The nanobody described here covered a mixed surface on a YhcH/YjgK/YiaL family protein from Eubacteriales: strands bearing both hydrophobic and charged side chains, bordered by loops, one of them rich in serine. All structures and changes in binding came from computation, not experiment.

Target sequence: MIYDKRAELARYFGLSPNLDAAIRFLQTTDLTALPMGRTEIPGGDIYYNHFTYTTALISQSSLFEAHERYLDLHIVLSGCEQVALAPVESLDEAEVRADEDSTMYLGTPEYSVTLDQNRFLLVFPGEGHLPKLSDSVPMNIDKLVLKIPC

Starting nanobody sequence: EVQLVESGGGVVQPGGSLRLSCAASGFTYKFDDMYWYRQAAGIERELIASINFLGKADYADSVKGRFTISRDNSENTMYLQMNSLRAEDTGLYYCVKVVFWKDDLGEFGRADHWGQGTLVTVSS

In silico complex, binder last:
Amino acid sequence: MIYDKRAELARYFGLSPNLDAAIRFLQTTDLTALPMGRTEIPGGDIYYNHFTYTTALISQSSLFEAHERYLDLHIVLSGCEQVALAPVESLDEAEVRADEDSTMYLGTPEYSVTLDQNRFLLVFPGEGHLPKLSDSVPMNIDKLVLKIPC
Amino acid sequence: EVQLVESGGGVVQPGGSLRLSCAASGFTYKFDDMYWYRQAAGIERELIASINFLGKADYADSVKGRFTISRDNSENTMYLQMNSLRAEDTGLYYCVKVVFWKDDLGEFGRADHWGQGTLVTVSS
């Protein structure tokens, strides 16, 4: 998993063609004009979800999701949330949803990160994550998640 | 929409017992977790007990050994058995349900739902 400054996103060119395409999209696009919902990104099997939500007040968690086929690139456009993180090796598998590229895991977080406009979070396969958490008060979030094939 | 209805609060003498219930209605998800919080006058809400969807319970030190949380998934109901009650247990007791699901875009997350609370008063 990579958690870094939004301004340093170009540091991660060269890891894969699909990630390069996702980074170029983010550098060359007016993100304030993106439509809500799912949109395909030209030049690959990459798409993004653009959505809004209110973070959950209770920060304790026992359930995580992990992927096998896609990287998730989390970009917050407004607001601030916590993301709880754990490697799947420290968790217990609860449910496999192979047609959704999703496996649910039980356990406790190893750590959490703060995600806002100044940071990004890139989640690799096998990395358990639970986003949409509050720190102390519910927050309204405007967010992109880019789905990047491995 | 998830709705939570608490019951069982009331006035009891020190050393007495009460049983709180929290009936949930609306959306049901198999990975939900449930919690009891309490709030005494002038202080922040305190997490006192939790129970995950597998039935694993956890307790604050202040209530451990005196309170027992349980859940009946077939009735979508959570319980808090409160024994050996003390004056410091007086407060407004909130039921909380945390729901885990994927939204319409397939984005995983959670939401928490709070009841209105039931008042417990421990006094002679």

Residues are numbered sequentially along each chain, not by an antibody scheme.

## Trial 1: Asp112 to Tyr

When Asp112 to Tyr was modelled in CDR3, the complex was destabilized. The aspartate had rested against target Ala56 and Ile58 and hydrogen-bonded to the backbone of Leu57 and Ile58. The variant could not be placed reliably, but a bulky ring may be a poor substitute for a small carboxylate beside a backbone. Asp112 was kept.

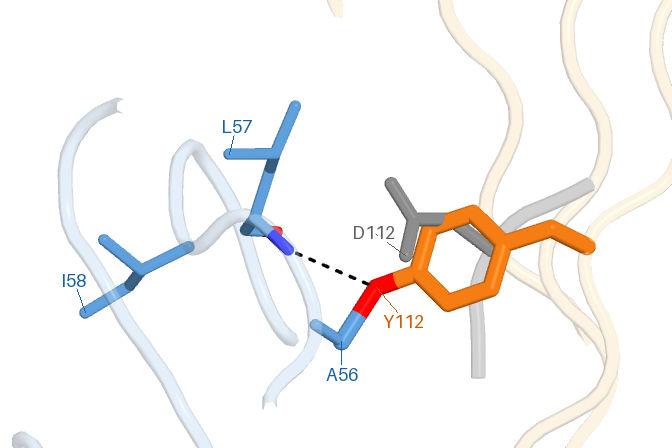
Asp112 to Tyr, with the old side chain gray, the new one orange, and target Ala56, Leu57 and Ile58 blue. Here and below, any dashes link polar atoms that lie close in one sampled model; the text goes by what most predictions agree on, which may be fewer bonds.

## Trial 2: Arg110 to Ile

When Arg110 to Ile was introduced in CDR3, the predicted complex was far tighter. Arginine had contacted target Ala56, Ile58 and Leu133 and hydrogen-bonded to the backbone of Ile58 and Gln60. Isoleucine lay against Ala56, Leu130 and Lys132, where a compact hydrophobic group probably fitted better. Although binder Tyr35, Tyr37 and Val96 lost contact with target Ile58, this became the best design so far.

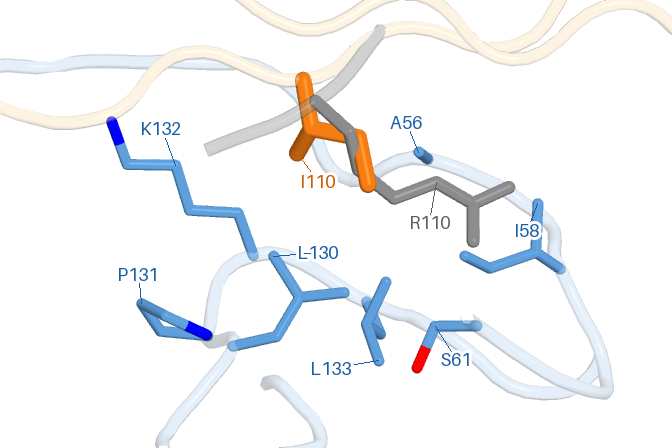
Arg110 to Ile among target Ala56, Ile58, Leu130, Lys132 and Leu133.

## Trial 3: Asp33 to Phe

The model suggested that Asp33 to Phe, in CDR1, left affinity about where it was. A hydrogen bond to target Ser62 gave way to packing against Ser61, Ser62 and Leu106, while binder Tyr35 and Tyr37 returned to target Ile58. Gains and losses may have cancelled, and the replacement was not retained.

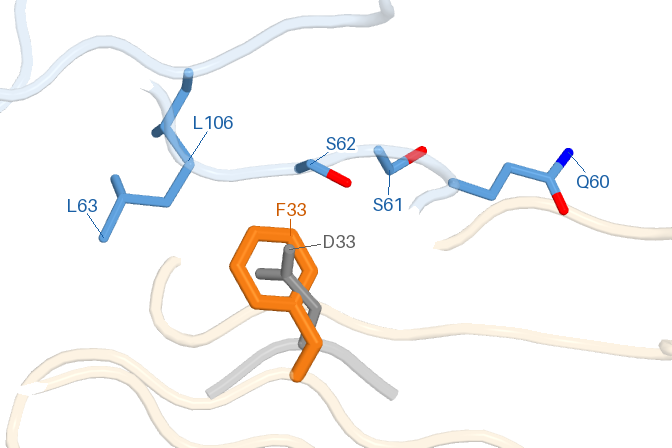
Asp33 to Phe beside target Ser61, Ser62 and Leu106.

## Trial 4: Ile110 to Phe

With Ile110 to Phe, predicted binding weakened sharply. Isoleucine had fitted among target Ala56, Leu130 and Lys132, whereas the variant had no dependable bound structure. Hydrophobicity alone was apparently insufficient, perhaps because the ring was too large. Ile110 stayed.

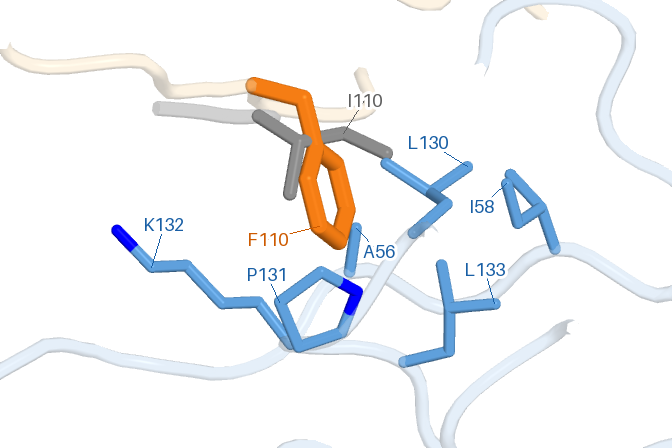
Ile110 to Phe, laid onto the earlier design's pose, with target Ala56, Leu130 and Lys132.

## Trial 5: Lys102 to Leu and Phe108 to Arg

The variant carrying Lys102 to Leu and Phe108 to Arg, both in CDR3, was modelled as a far weaker binder. Lysine had formed a salt bridge with target Glu65. Phenylalanine had covered target Leu63, Met104 and Leu130, with its backbone hydrogen-bonded to Lys132. The new arrangement was uncertain. Either removing a charge pair or putting charge on a hydrophobic patch could have caused the loss, and neither replacement was kept.

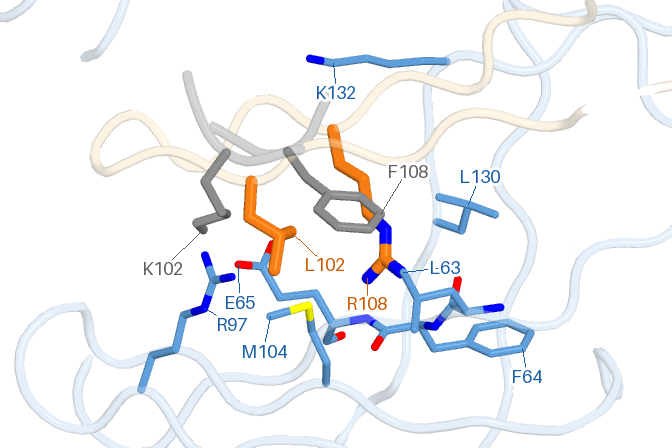
Lys102 to Leu and Phe108 to Arg, laid onto the earlier design's pose, with target Leu63, Glu65, Met104 and Leu130.

## Trial 6: Phe31 to Thr and Asp33 to Lys

When Phe31 to Thr and Asp33 to Lys were modelled together in CDR1, the complex was greatly destabilized. The ring had touched target Leu63 and Glu95, and the aspartate had bonded to Ser62. Shrinking one and reversing the other's charge plausibly disrupted these contacts, but no reliable structure emerged and the effects could not be separated. Both were dropped.

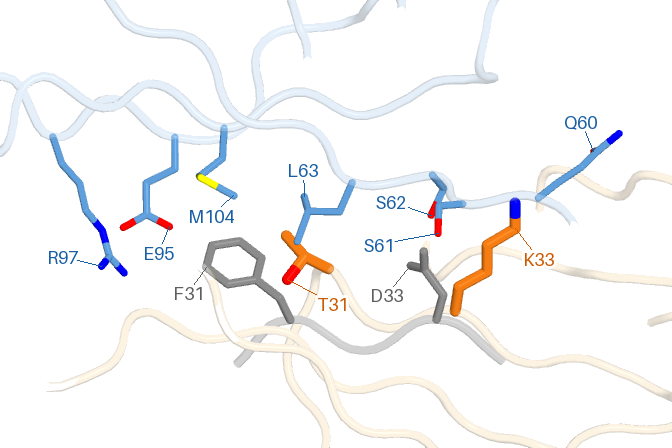
Phe31 to Thr and Asp33 to Lys near target Ser62, Leu63 and Glu95.

## Trial 7: Phe100 to Tyr

When Phe100 to Tyr was introduced in CDR3, the predicted complex was about as tight as before. Both rings lay against target Leu63 and Leu130, and the added hydroxyl reached the backbone of Ser61. That hydrogen bond may only have repaid the cost of taking the hydroxyl out of water. Phe100 remained.

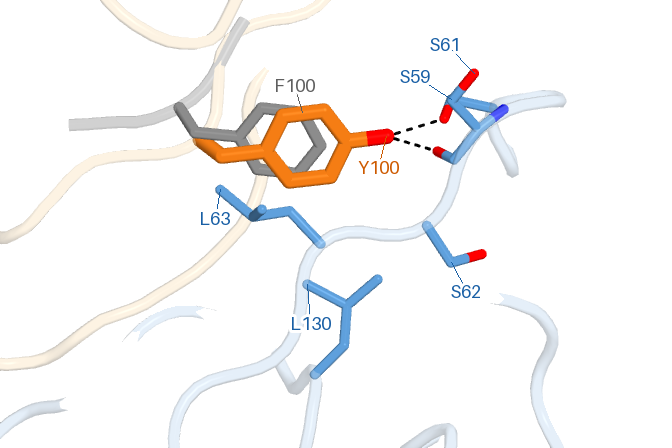
Phe100 to Tyr with target Ser61, Leu63 and Leu130.

## Trial 8: Asp33 to Lys and Asp112 to Met

The model suggested that Asp33 to Lys with Asp112 to Met left affinity far lower. Binder Asp33 had bonded to target Ser62, while binder Asp112 had rested on target Ala56 and Leu57. The variant's position was unresolved. Long side chains may have suited this target loop poorly, though neither replacement could be singled out. Both aspartates stayed.

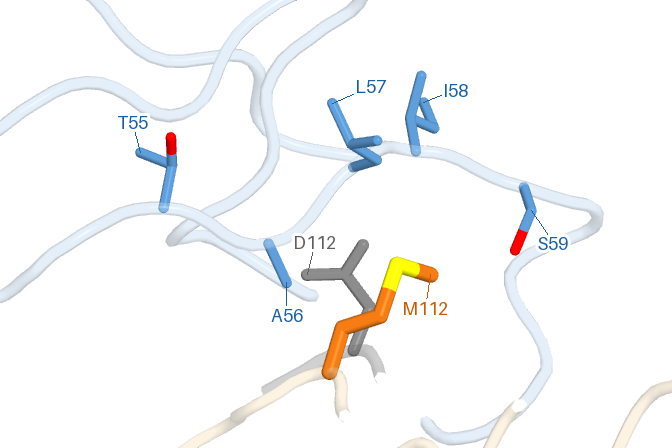
Asp112 to Met beside target Ala56, Leu57 and Ile58.

## Trial 9: Leu105 to Met and Asp112 to Ile

With Leu105 to Met and Asp112 to Ile, both in CDR3, computed binding weakened greatly. Methionine preserved leucine's contacts with target Gly37 and Asn49 but lost Phe51. Isoleucine only grazed target Ala56 and Leu57, where aspartate had sat closely. Looser packing at either site could have been responsible, and the pair was discarded.

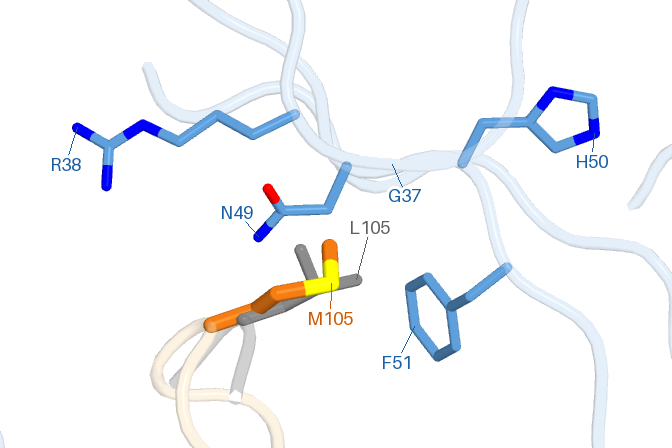
Leu105 to Met with target Gly37, Asn49 and Phe51.

## Trial 10: Tyr35 to Leu

The Tyr35 to Leu variant, modelled with the target, seemed to bind about equally well. This CDR1 tyrosine had hydrogen-bonded to the backbone of target Gln60, whereas leucine made no lasting contact, suggesting that the bond contributed little. The best design so far was unchanged.

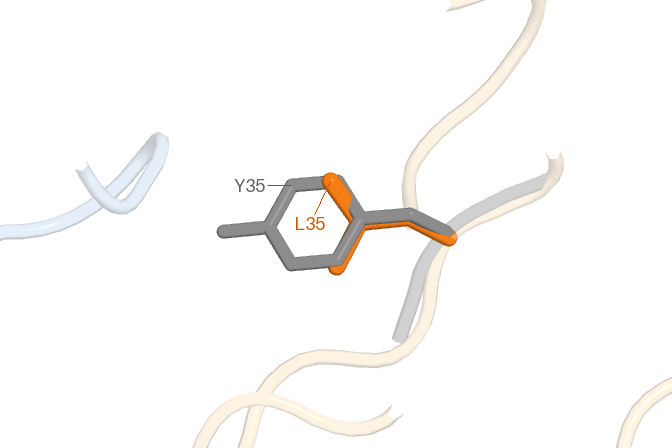
Tyr35 to Leu, with the old binder laid onto the new pose and no target residue near enough to draw.

## Trial 11: Leu54 to Arg and Ala111 to Glu

When Leu54 to Arg in CDR2 and Ala111 to Glu in CDR3 were modelled together, the complex was stabilized. Leucine had leaned on target Leu106, which arginine merely brushed, and binder position 111 stayed at the fringe of target Ala56. Binder Tyr35 gained packing against target Gln60. These contacts did not clearly explain the gain or assign it to either replacement. Both were carried forward.

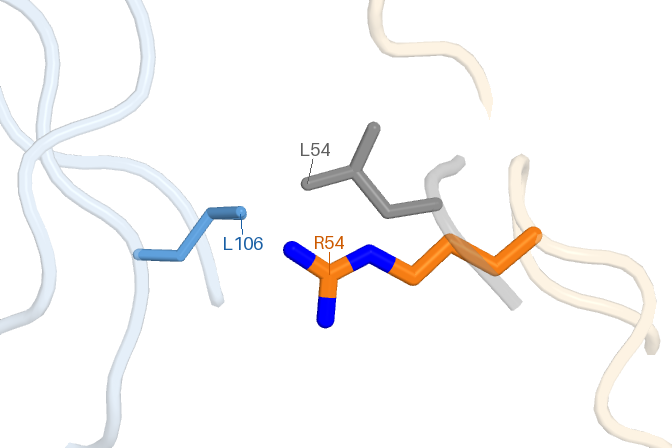
Leu54 to Arg beside target Leu106.

## Trial 12: Asp33 to Phe

When Asp33 to Phe was introduced into this newer design, the predicted complex was weaker. Aspartate had no persistent contact here, and phenylalanine reached target Ser62. However, binder Phe31 lost target Ala94, and binder Tyr35 lost target Gln60. A replacement that was neutral in trial 3 thus appeared to cost its neighbours more than it added, and it was set aside.

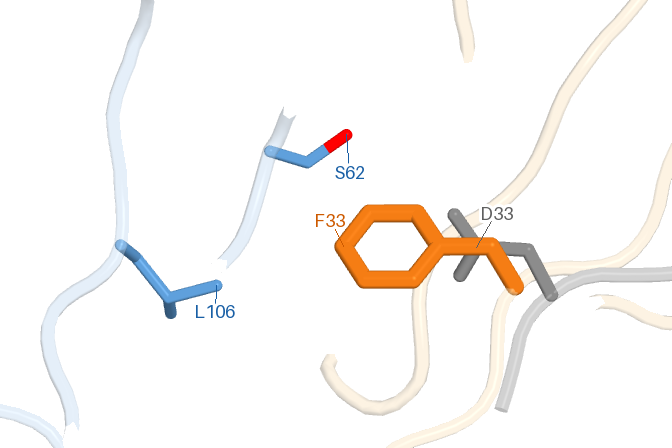
Asp33 to Phe with target Ser62 and Leu106.

## Trial 13: Tyr35 to Asn

The model suggested that Tyr35 to Asn left affinity higher than before. Packing against target Ile58 and Gln60 was exchanged for a hydrogen bond to Ser59. Binder Asp33 now met target Ser61 and bonded to the backbone of Gln60, which also gained a hydrogen bond from binder Asn52. A small polar residue probably let this network form, outweighing the lost contact of binder Ile110 with target Leu130 and the lost bond of binder Asp112 to the target's Leu57 backbone. This became the best design so far.

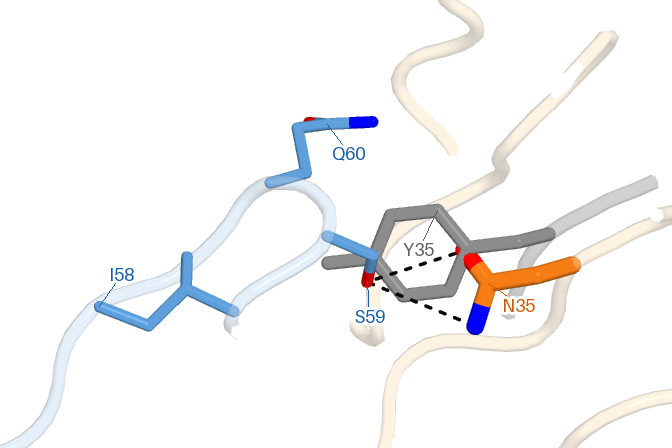
Tyr35 to Asn with target Ile58, Ser59 and Gln60.

## Trial 14: Phe108 to Trp

With Phe108 to Trp, predicted binding fell steeply. Phenylalanine had nestled among target Leu63, Phe64, Glu65, Met104, Leu130 and Pro131. Of these, tryptophan retained only Glu65 and Met104, while reaching Arg97 and hydrogen-bonding to Glu65, Ser102 and, through its backbone, Lys132. Binder Asp33 and Asn35 also lost bonds to the serine-rich loop. The larger ring seemingly fitted the hydrophobic patch poorly, and Phe108 was kept.

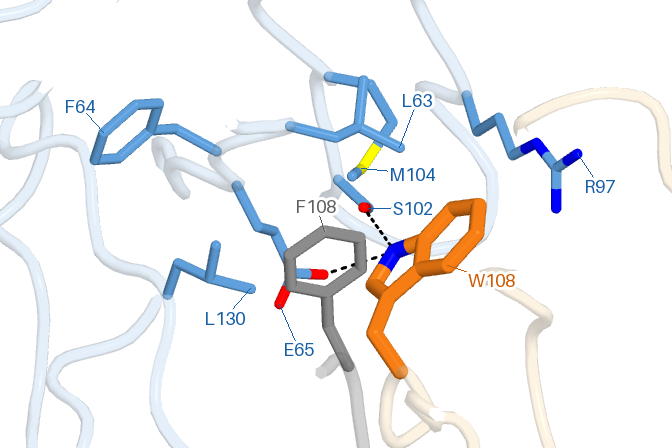
Phe108 to Trp among target Leu63, Glu65, Arg97, Ser102, Met104 and Leu130.

## Trial 15: Gly109 to Lys

The Gly109 to Lys variant, modelled with the target, seemed a far weaker binder. This CDR3 glycine had skimmed target Leu130, Pro131 and Lys132, and lysine skimmed only Lys132. Despite new contacts elsewhere, binder Phe31 lost target Ala94 and binder Asp33 lost its bonds to the target backbone. The loop may have needed glycine's flexibility, or the lysines may have repelled each other. Gly109 stayed.

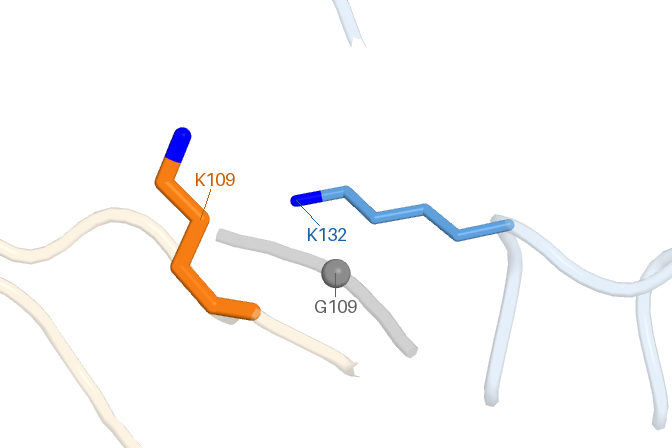
Gly109 to Lys near target Lys132, with the old binder laid onto the new pose.

## The resulting design

The highest-ranked variant came from trial 13 and was predicted to bind far better than the start. It combined Arg110 to Ile, Leu54 to Arg, Ala111 to Glu and Tyr35 to Asn.

Final sequence: EVQLVESGGGVVQPGGSLRLSCAASGFTYKFDDMNWYRQAAGIERELIASINFRGKADYADSVKGRFTISRDNSENTMYLQMNSLRAEDTGLYYCVKVVFWKDDLGEFGIEDHWGQGTLVTVSS

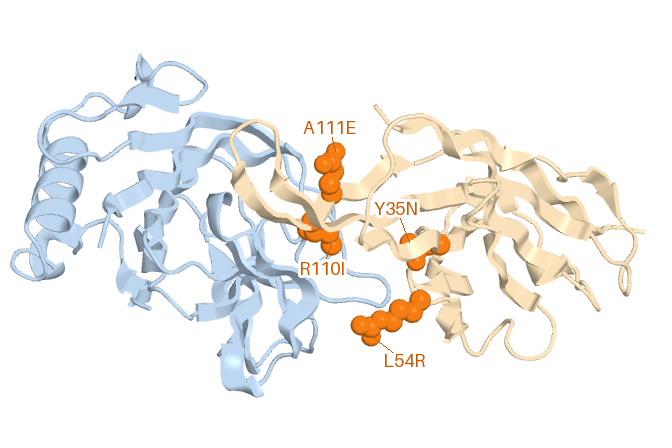
The final complex, with the target pale blue, the binder pale orange, and side chains differing from the start as orange spheres.

The predictions favored a CDR3 with closely fitted hydrophobic side chains: Phe or Tyr at 100 and Phe at 108 over target Leu63 and Leu130, Leu105 against target Phe51, and Ile110 between target Ala56 and Lys132. Complementary charges surrounded them, with binder Lys102 meeting target Glu65 and Glu100, binder Asp103 meeting target Lys132, and binder Glu107 meeting target Lys147. In CDR1, Lys30 paired with target Glu95 and Phe31 covered target Leu63 and Ala94, while the small polar Asp33 and Asn35 suited the serine-rich loop.

The predictions disfavored Arg or Phe at binder position 110, Trp at 108, Lys at 109 and Tyr at 112, as well as every pairing that put Lys at 33 or a hydrophobic residue at 112. Overall, they favored matching size and polarity to each patch over adding bulk.